Student: Which surface of the target does this minibinder cover? The target is a PTS EIIB type-4 domain-containing protein from Collinsella.

Target sequence: MAQPKILLTRIDDRFIYGQDVELWNEAVGSNLVLIVNDEIAADSRQWAPMRVAAPEGVWTRFFSVQKAIDIIHTATPRQLILIMVASPSDALALVKGGVPIAKISIGHMQAGEGKRSATPAVAVDDTDIAAFKELQKLGIELEIRYLPSFAPDSIGNLFN

Starting binder, 64 residues: MSEMELIFEAIAKDYELHEREKEEDEDDYEETLLVPELKKDFKEFEEKYGKGINEKLLEERKKR

Backbone model:
């Protein structure tokens, strides 16, 4: 069975609405955005607005974490995939489920109660940090990068 | 934009993508994780908004 072509996995809790997806699709050459999020997958009212907001020429699909694990290996060689998740916990679940992710780009994690700002765009709590440590232990490359044209921030910012 | 208009716009984007890729590539997209959604989406839209609505709205999009 051929491996799916996952060109990038990105943590961005704004998903399509962050408006940087077009730049990332262009930079990595992806033509299919998989939004992997249990809440969105269960709420089809969110799908049409997000499909309309998505970049031209790019397919957009909505899966639960488990659905993505179950079907990712049915992807064809022509499906050049950008995975979007809202959290490192969901990225970790995909990796543990056998989704062949080599690198995760961290773009945006919403600030809030109990979270520390690692960069202006990325806030983390203890659960997030634990998931990032597990990802590193599994050999997954982590990068903090808001846009493809920006230099990456120091990954040490996640851990202090 | 109304709910009906958003739903059809999303379906139409997928349809136009599918037609373009079919013209550029001979591969059968019906065996991918994308194509069954398209047929289902058109069927459900017609069931909700009326017979002939898909054809009418696709024709209006051609005028854009």
């Amino acid at each position: 069975m051929a491996q799916p072509k996952i060109l990038l996995t990105r943590i961005d809790d704004r998903f399509i609405y962050g408006q940087d997806v077009e730049l990332w699709n262009e930079a990595v050459g992806s033509n299919l955005v998989l939004i992997v999020n249990d809440e969105i997958a269960a709420d089809s009212r969110q799908w049409a607005p997000m499909r309309v907001a998505a970049p031209e020429g790019v397919w957009t699909r909505f899966f639960s974490v488990q659905k993505a694990i179950d079907i990712i290996h049915t992807a064809t060689p022509r499906q050049l995939i950008l995975i979007m998740v809202a959290s490192p916990s969901d990225a970790l679940a995909l990796v543990k489920g056998g989704v062949p992710i080599a690198k995760i780009s961290i773009g945006h994690m919403q600030a809030g109660e109990g979270k520390r700002s690692a960069t202006p765009a990325v806030a983390v709590d203890d659960t997030d940090i634990a998931a990032f440590k597990e990802l590193q232990k599994l050999g997954i490359e982590l990068e903090i990068r808001y846009l493809p044209s920006f230099a990456p921030d120091s990954i040490g910012n996640l851990f202090n | 934009m109304s709910e009906m208009e958003l739903i059809f716009e999303a379906i139409a984007k997928d349809y136009e993508l599918h037609e373009r890729e079919k013209e550029e590539d001979e591969d059968d997209y019906e065996e991918t994780l994308l194509v069954p959604e398209l047929k289902k989406d058109f069927k459900e839209f017609e069931e909700k908004y009326g017979k002939g609505i898909n054809e009418k709205l696709l024709e209006e999009r051609k005028k854009r």

Tutor: It covers strands bearing the target's Trp59, Arg61 and Phe63, the helix bearing Arg51 and Val52, and the loop around Arg78 and Gln79. All structures and outcomes here are computed, not measured, so real binding may differ.

Student: The first variant has p.Thr32Ser, p.Leu33Phe, p.Lys40Glu and p.Leu57Glu. Binder Thr32 grazes target Thr76 and Gln79, Leu33 rests on target Phe63, Ile71 and Ala75, and the other two make no lasting contact. What's the effect on binding?

Tutor: Negative, and strongly so in the prediction. The variant has no reliable placement on the target, so contacts can't identify a culprit.

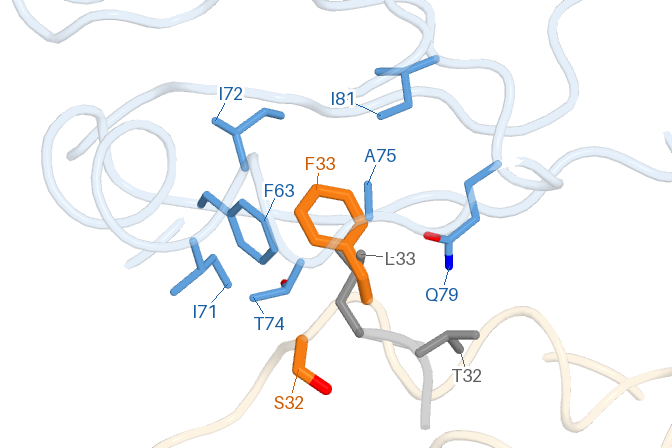
Substitutions p.Leu33Phe and p.Thr32Ser, old side chains gray and new ones orange, with target residues including Phe63, Ile71 and Gln79 in blue. Here and below, any dashes link polar atoms that lie close in one sampled model; the description keeps to bonds found in a majority of the models.

Student: Take p.Ile11Glu, p.Asp14Gln, p.His18Leu and p.Leu34Tyr. Good idea or bad idea?

Tutor: Binder Ile11 brushes target Arg51, and Asp14 forms salt bridges with target Arg51 and Arg61. Binder Asp14, His18 and Leu34 all lie against target Trp59. Bad idea; predicted binding drops sharply, leaving no trustworthy pose. Removing the charge at 14 may contribute, but nothing isolates it.

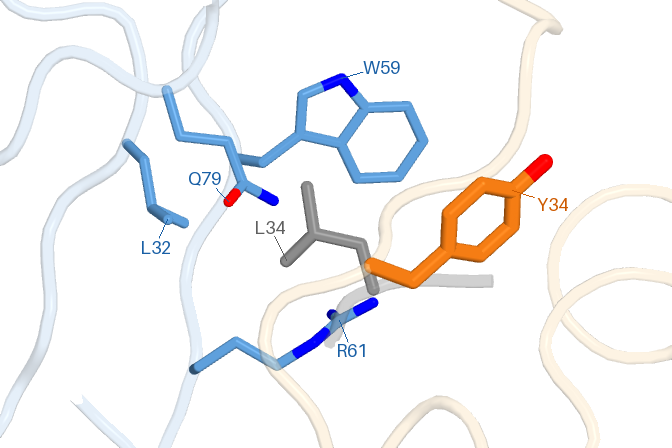
Substitution p.Leu34Tyr beside target Leu32, Trp59, Arg61 and Gln79.

Student: Say whether p.Leu17Val, p.Glu21Asp and p.Leu34Val together raise binding. All three original residues touch target Trp59, with Glu21 hydrogen-bonding to it.

Tutor: They don't; they lower predicted binding greatly, and the pose is uncertain. Each side chain shortens, which could leave the tryptophan poorly enclosed.

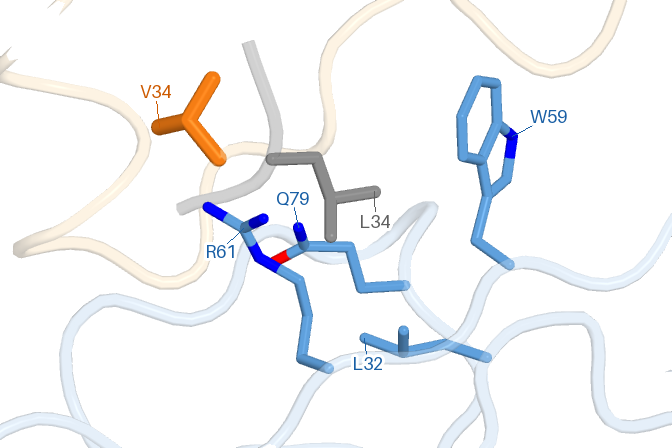
Substitution p.Leu34Val near target Leu32, Trp59 and Arg61.

Student: Would I regret ordering p.Asp14Glu, p.Asp25Ser and p.Tyr29Ser? Binder Asp14 bridges the two target arginines, while Asp25 and Tyr29 hold target Arg78.

Tutor: Not really; predicted binding is about unchanged, and the start remains the running best. Binder Glu14 keeps both salt bridges and adds a hydrogen bond to target Thr60's backbone, while the serines largely release Arg78. Either that grip is dispensable or the gains offset its loss.

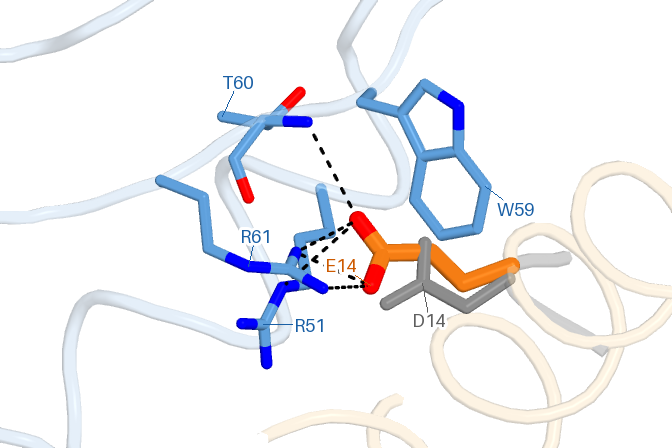
Substitution p.Asp14Glu among target Arg51, Trp59, Thr60 and Arg61.

Student: What's the effect of p.Ile7Glu, p.Leu33Met and p.Leu34Ile?

Tutor: Binder Ile7 skims target Ala48, Leu33 covers the target's Phe63 patch, and Leu34 meets target Leu32, Trp59 and Arg61. Negative, by a large predicted margin. No dependable pose emerges to explain why.

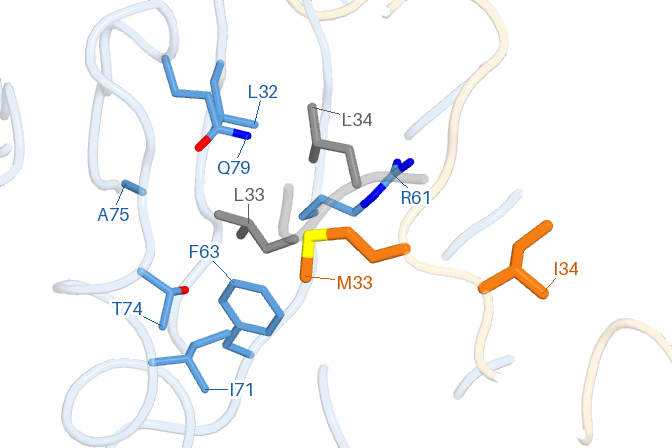
Substitutions p.Leu34Ile and p.Leu33Met, overlaid on the earlier design's pose, near target Leu32, Arg61 and Phe63.

Student: And p.Leu34Pro alone, good idea or bad? That binder leucine also has a backbone hydrogen bond with target Arg61.

Tutor: Bad idea; modelled binding falls steeply, with no credible placement. Proline restricts the backbone and lacks an amide hydrogen, which may be hard to accommodate in this particular sequence.

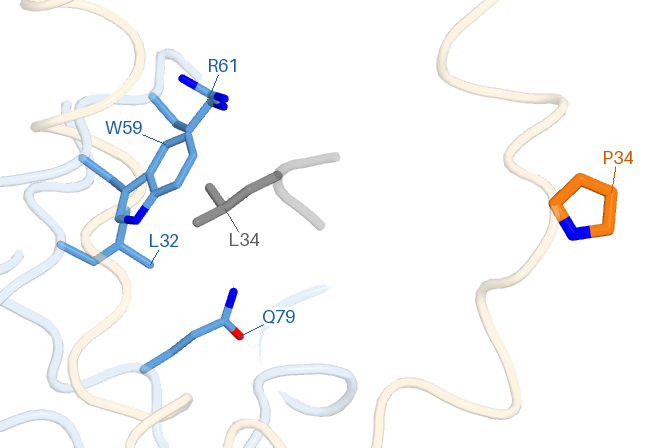
Substitution p.Leu34Pro, overlaid on the earlier design's pose, near target Leu32, Trp59 and Arg61.

Student: Say whether p.Asp14Glu, p.Asp27Asn and p.Tyr29Leu raise binding. Binder Asp14 pairs with target Arg51 and Arg61, Asp27 has no regular partner, and Tyr29 hydrogen-bonds to target Arg78.

Tutor: They don't; they lower predicted binding, and the pose is unresolved. Since Glu14 is tolerated alongside the two serines, I suspect the loop substitutions or the combination.

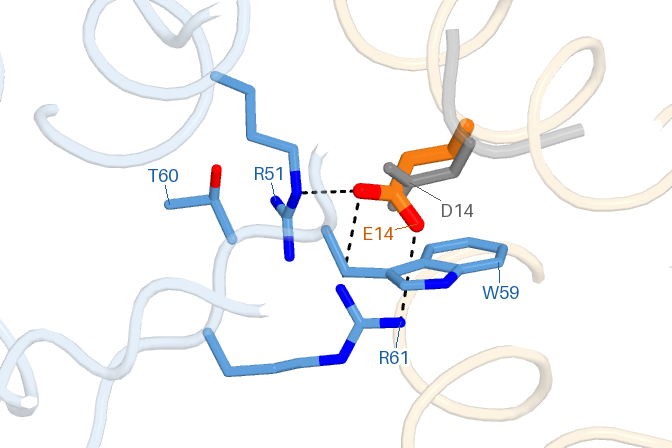
Substitution p.Asp14Glu beside target Arg51, Trp59 and Arg61.

Student: Is p.Thr32Ser with p.Leu33Phe and p.Asp41Glu something I'd regret ordering? Binder Thr32 grazes target Gln79, Leu33 covers the Phe63 patch, and Asp41 pairs with target Arg51.

Tutor: No, it improves predicted binding and becomes the running best. Binder Ser32 hydrogen-bonds to target Gln79, Phe33 covers the same hydrophobic patch, and Glu41 keeps the salt bridge. Binder Glu37 also gains one with target Arg61. An aromatic ring may fill the patch better, but the first variant has Ser32 and Phe33 too, so the accompanying substitutions evidently matter.

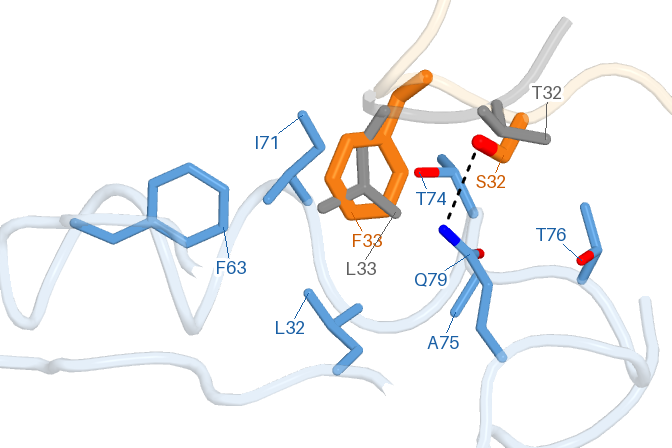
Substitutions p.Leu33Phe and p.Thr32Ser near target Phe63, Ile71, Ala75 and Gln79.

Student: Binder His18 leans on target Trp59. What's the effect of p.His18Tyr?

Tutor: Positive, as predicted, so it joins the running best. Tyr18 also leans on Trp59, and its larger ring probably covers the indole better. Elsewhere, binder Glu41 gains a salt bridge with target Arg61.

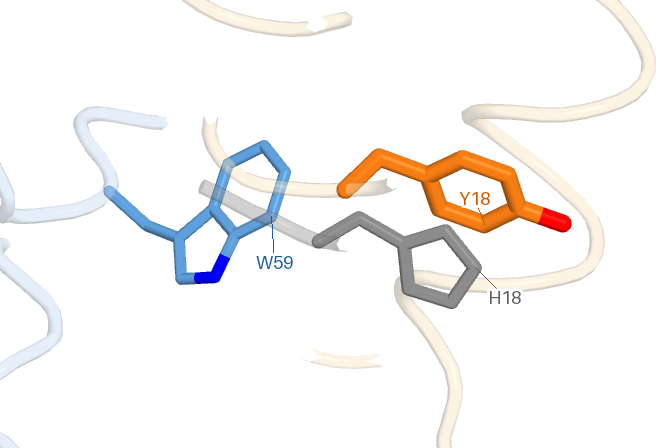
Substitution p.His18Tyr beside target Trp59.

Student: Now p.Leu17Ile, p.Leu34Pro, p.Phe42Ile and p.Asn54Ser: good idea or bad?

Tutor: Binder Leu17 lies on target Gly57, Val58 and Trp59, and Leu34 on target Trp59 and Arg61; the other two lack stable target contacts. Good idea; predicted affinity rises, and all four carry forward. Ile17 and Pro34 keep those partners, while binder Phe33 shifts from target Ile71 and Ala75 toward Arg61. Proline fares badly in the starting sequence, so its new neighbours may help accommodate it, though no single substitution earns the credit.

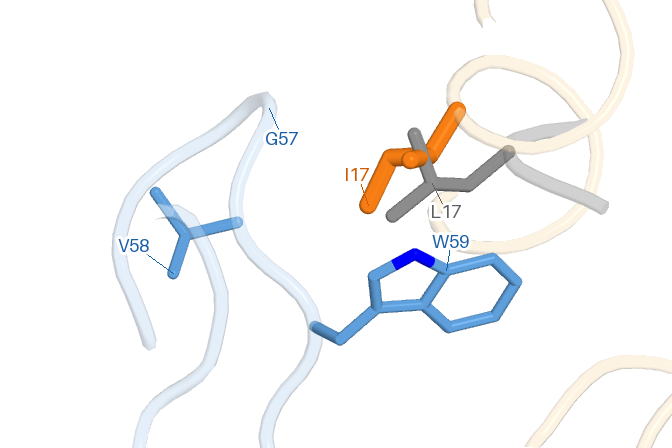
Substitution p.Leu17Ile against target Gly57, Val58 and Trp59.

Student: Say whether p.Glu26Gly, p.Pro36Ile and p.Glu46Asp raise binding. Only Glu26 has a steady target contact, a salt bridge with Arg78.

Tutor: They do in the prediction, giving a new running best. None of the new residues holds the target, though binder Lys13 gains a salt bridge with target Glu56, and Ala10 a backbone hydrogen bond with target Arg51. The benefit may be indirect, through a more pliable loop or a more regular second helix.

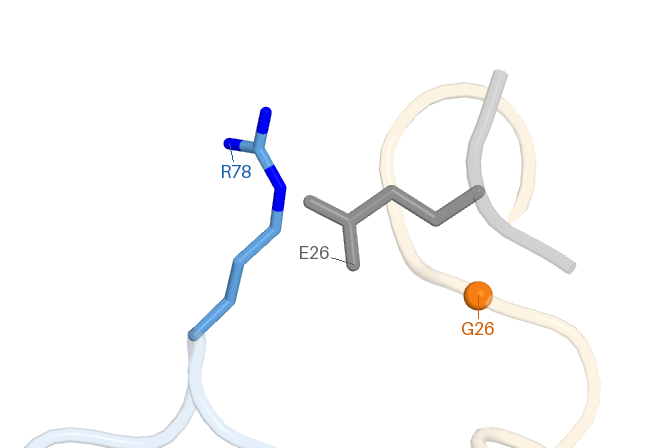
Substitution p.Glu26Gly near target Arg78.

Student: Would I regret p.Tyr29Pro, p.Pro34Leu and p.Lys56Glu? Binder Tyr29 now rests on target Thr76, Pro34 sits against target Leu32, Trp59 and Gln79, and Lys56 has no lasting target contact.

Tutor: Probably; predicted binding gets worse. Binder Pro29 loses its contact, Leu34 keeps proline's partners, and position 56 stays unengaged. An altered loop could be responsible, or this backbone may now prefer proline at 34.

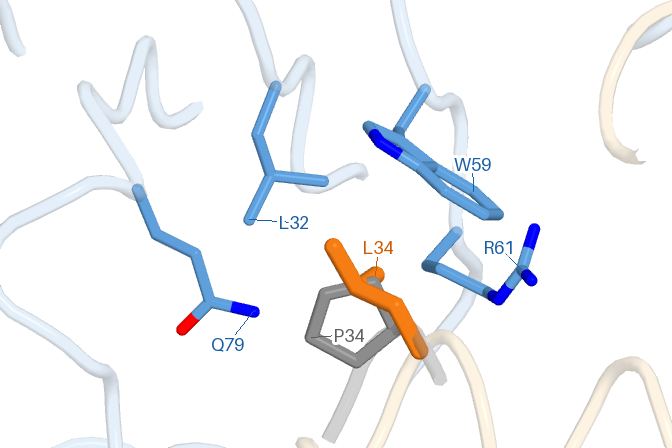
Substitution p.Pro34Leu among target Leu32, Trp59, Arg61 and Gln79.

Student: A verdict on the effect of p.Leu6Asn, p.Ile11Gln and p.Leu38Ile? Binder Leu6 covers target Ala48, Pro49 and Val52, Ile11 brushes target Arg51, and Leu38 touches target Trp59.

Tutor: Negative, by prediction. Gln11 and Ile38 keep their predecessors' contacts, but Asn6 hardly reaches its patch. A polar amide suits that nonpolar surface poorly, making it the likeliest cause.

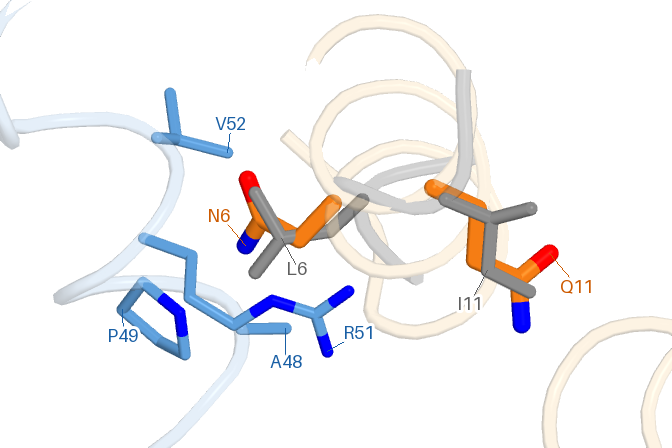
Substitutions p.Leu6Asn and p.Ile11Gln near target Ala48, Pro49, Arg51 and Val52.

Student: Binder Glu31 only skims target Thr74. Is p.Glu31Lys a good idea or a bad one?

Tutor: Neither, really. Predicted binding holds steady, and the substitution isn't kept. Lysine is just as peripheral, which probably explains why reversing the charge matters little.

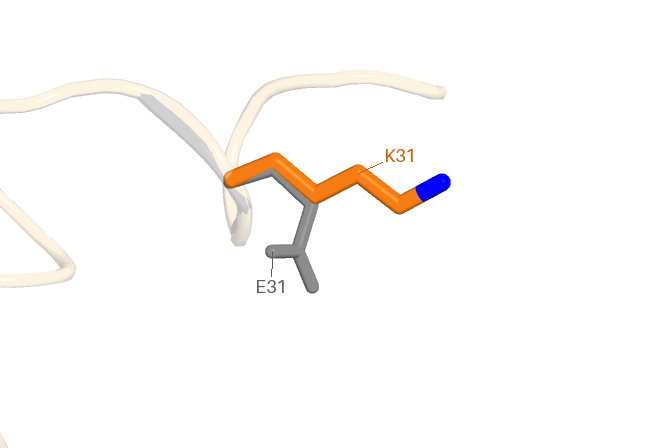
Substitution p.Glu31Lys, with no target residue near enough to draw.

Student: Say whether p.Pro34Tyr raises binding. The proline nestles against target Leu32, Trp59 and Gln79, with a backbone hydrogen bond to Arg61.

Tutor: It doesn't; it lowers expected binding. Tyrosine keeps those contacts and adds a hydrogen bond to Gln79, but binder Asp25 loses target Thr76, and Ala10 its hydrogen bond with target Arg51. The bulky ring may nudge the binder out of position.

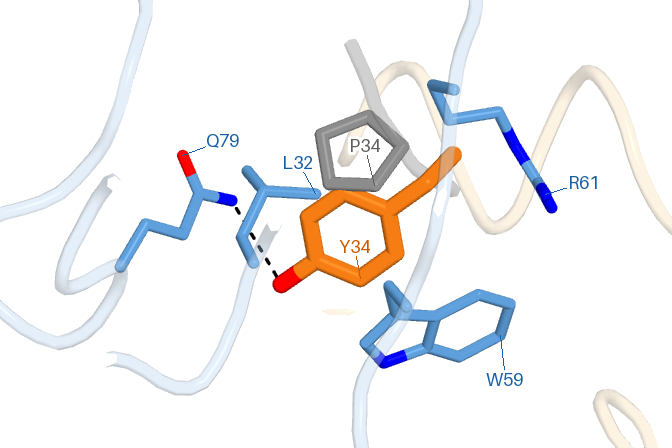
Substitution p.Pro34Tyr among target Leu32, Trp59, Arg61 and Gln79.

Student: Binder Glu9 lies against target Val52. Would I regret ordering p.Glu9Gln?

Tutor: Not really; computed binding is about the same, and the running best keeps Glu9. Glutamine only grazes Val52, suggesting that this contact contributes little.

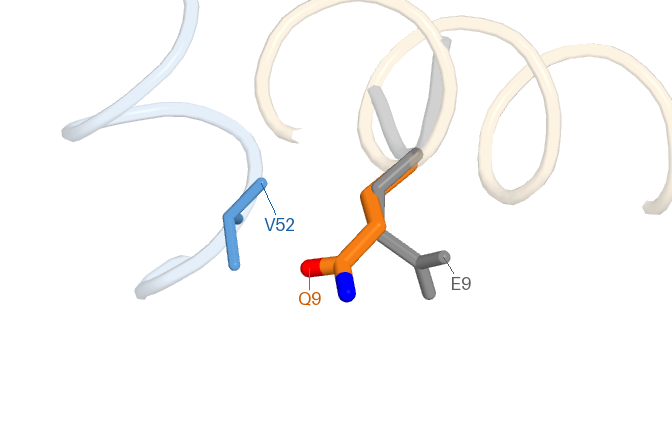
Substitution p.Glu9Gln beside target Val52.

Student: What's the effect of p.Lys13Leu, p.Ser32Leu and p.Phe33Ile?

Tutor: Binder Lys13 hydrogen-bonds to the backbone of target Arg51, Val52 and Ala54 and pairs with Glu56. Ser32 bonds to target Gln79, and Phe33 fills a pocket including target Phe63, Ile71, Ile72 and Ile81. Negative, with a large predicted loss. Both leucines replace polar bonds with simple packing, Ile33 reaches less of the pocket, and binder Leu6 leaves its patch for target Arg45. Losing several anchors together probably lets the first helix slide.

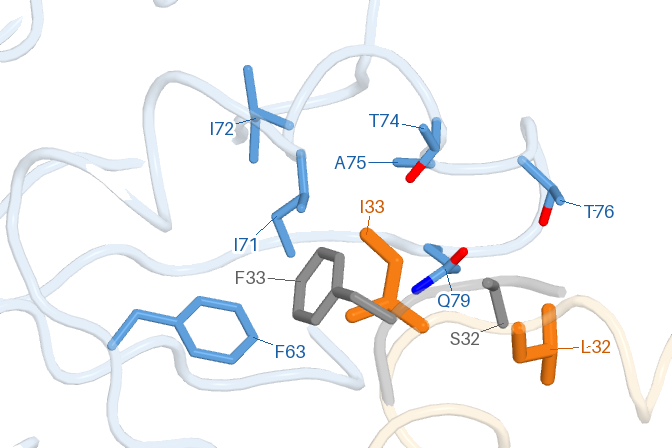
Substitutions p.Phe33Ile and p.Ser32Leu near target Phe63, Ile71, Thr76 and Gln79.

Student: Which design comes out best overall?

Tutor: The one carrying p.Leu17Ile, p.His18Tyr, p.Glu26Gly, p.Thr32Ser, p.Leu33Phe, p.Leu34Pro, p.Pro36Ile, p.Asp41Glu, p.Phe42Ile, p.Glu46Asp and p.Asn54Ser. It is predicted to bind far better than the start, with a confidently modelled interface.

Final sequence: MSEMELIFEAIAKDYEIYEREKEEDGDDYEESFPVIELKKEIKEFDEKYGKGISEKLLEERKKR

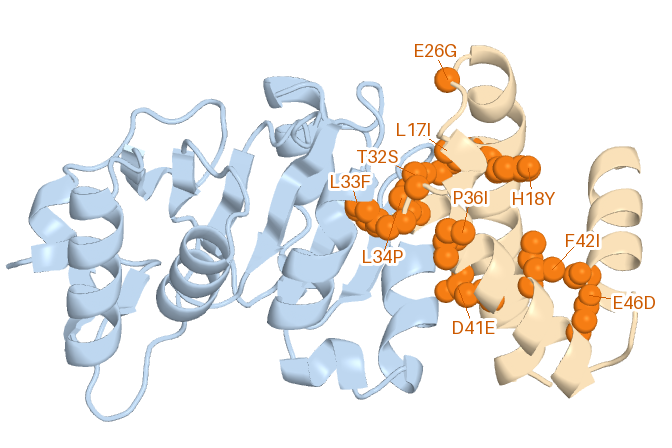
The whole final complex, target pale blue and binder pale orange, with side chains that differ from the start as orange spheres.

Student: So what does this target want from a binder?

Tutor: The predictions favor enclosing target Trp59 with nonpolar and aromatic side chains at binder positions 17, 18, 34 and 38, plus a hydrogen bond from Glu21. Tyr18 is the only gain traced to a single substitution. On either side, they favor binder Leu6 on the target's Ala48, Pro49 and Val52 patch, and Phe33 in its Phe63 pocket.

For polar contacts, they favor acids at binder 14 and 41 facing target Arg51 and Arg61, lysine at 13 to meet the target's backbone and Glu56, and serine at 32 for target Gln79. Much of this rests on grouped substitutions. Binder positions 9 and 31 look tolerant.

They argue against a polar residue at 6, stripping the polar anchors, or shortening several side chains around Trp59 at once. Binder position 34 needs particular care: tyrosine fares poorly in both settings tried, and proline is favored only in company with other substitutions.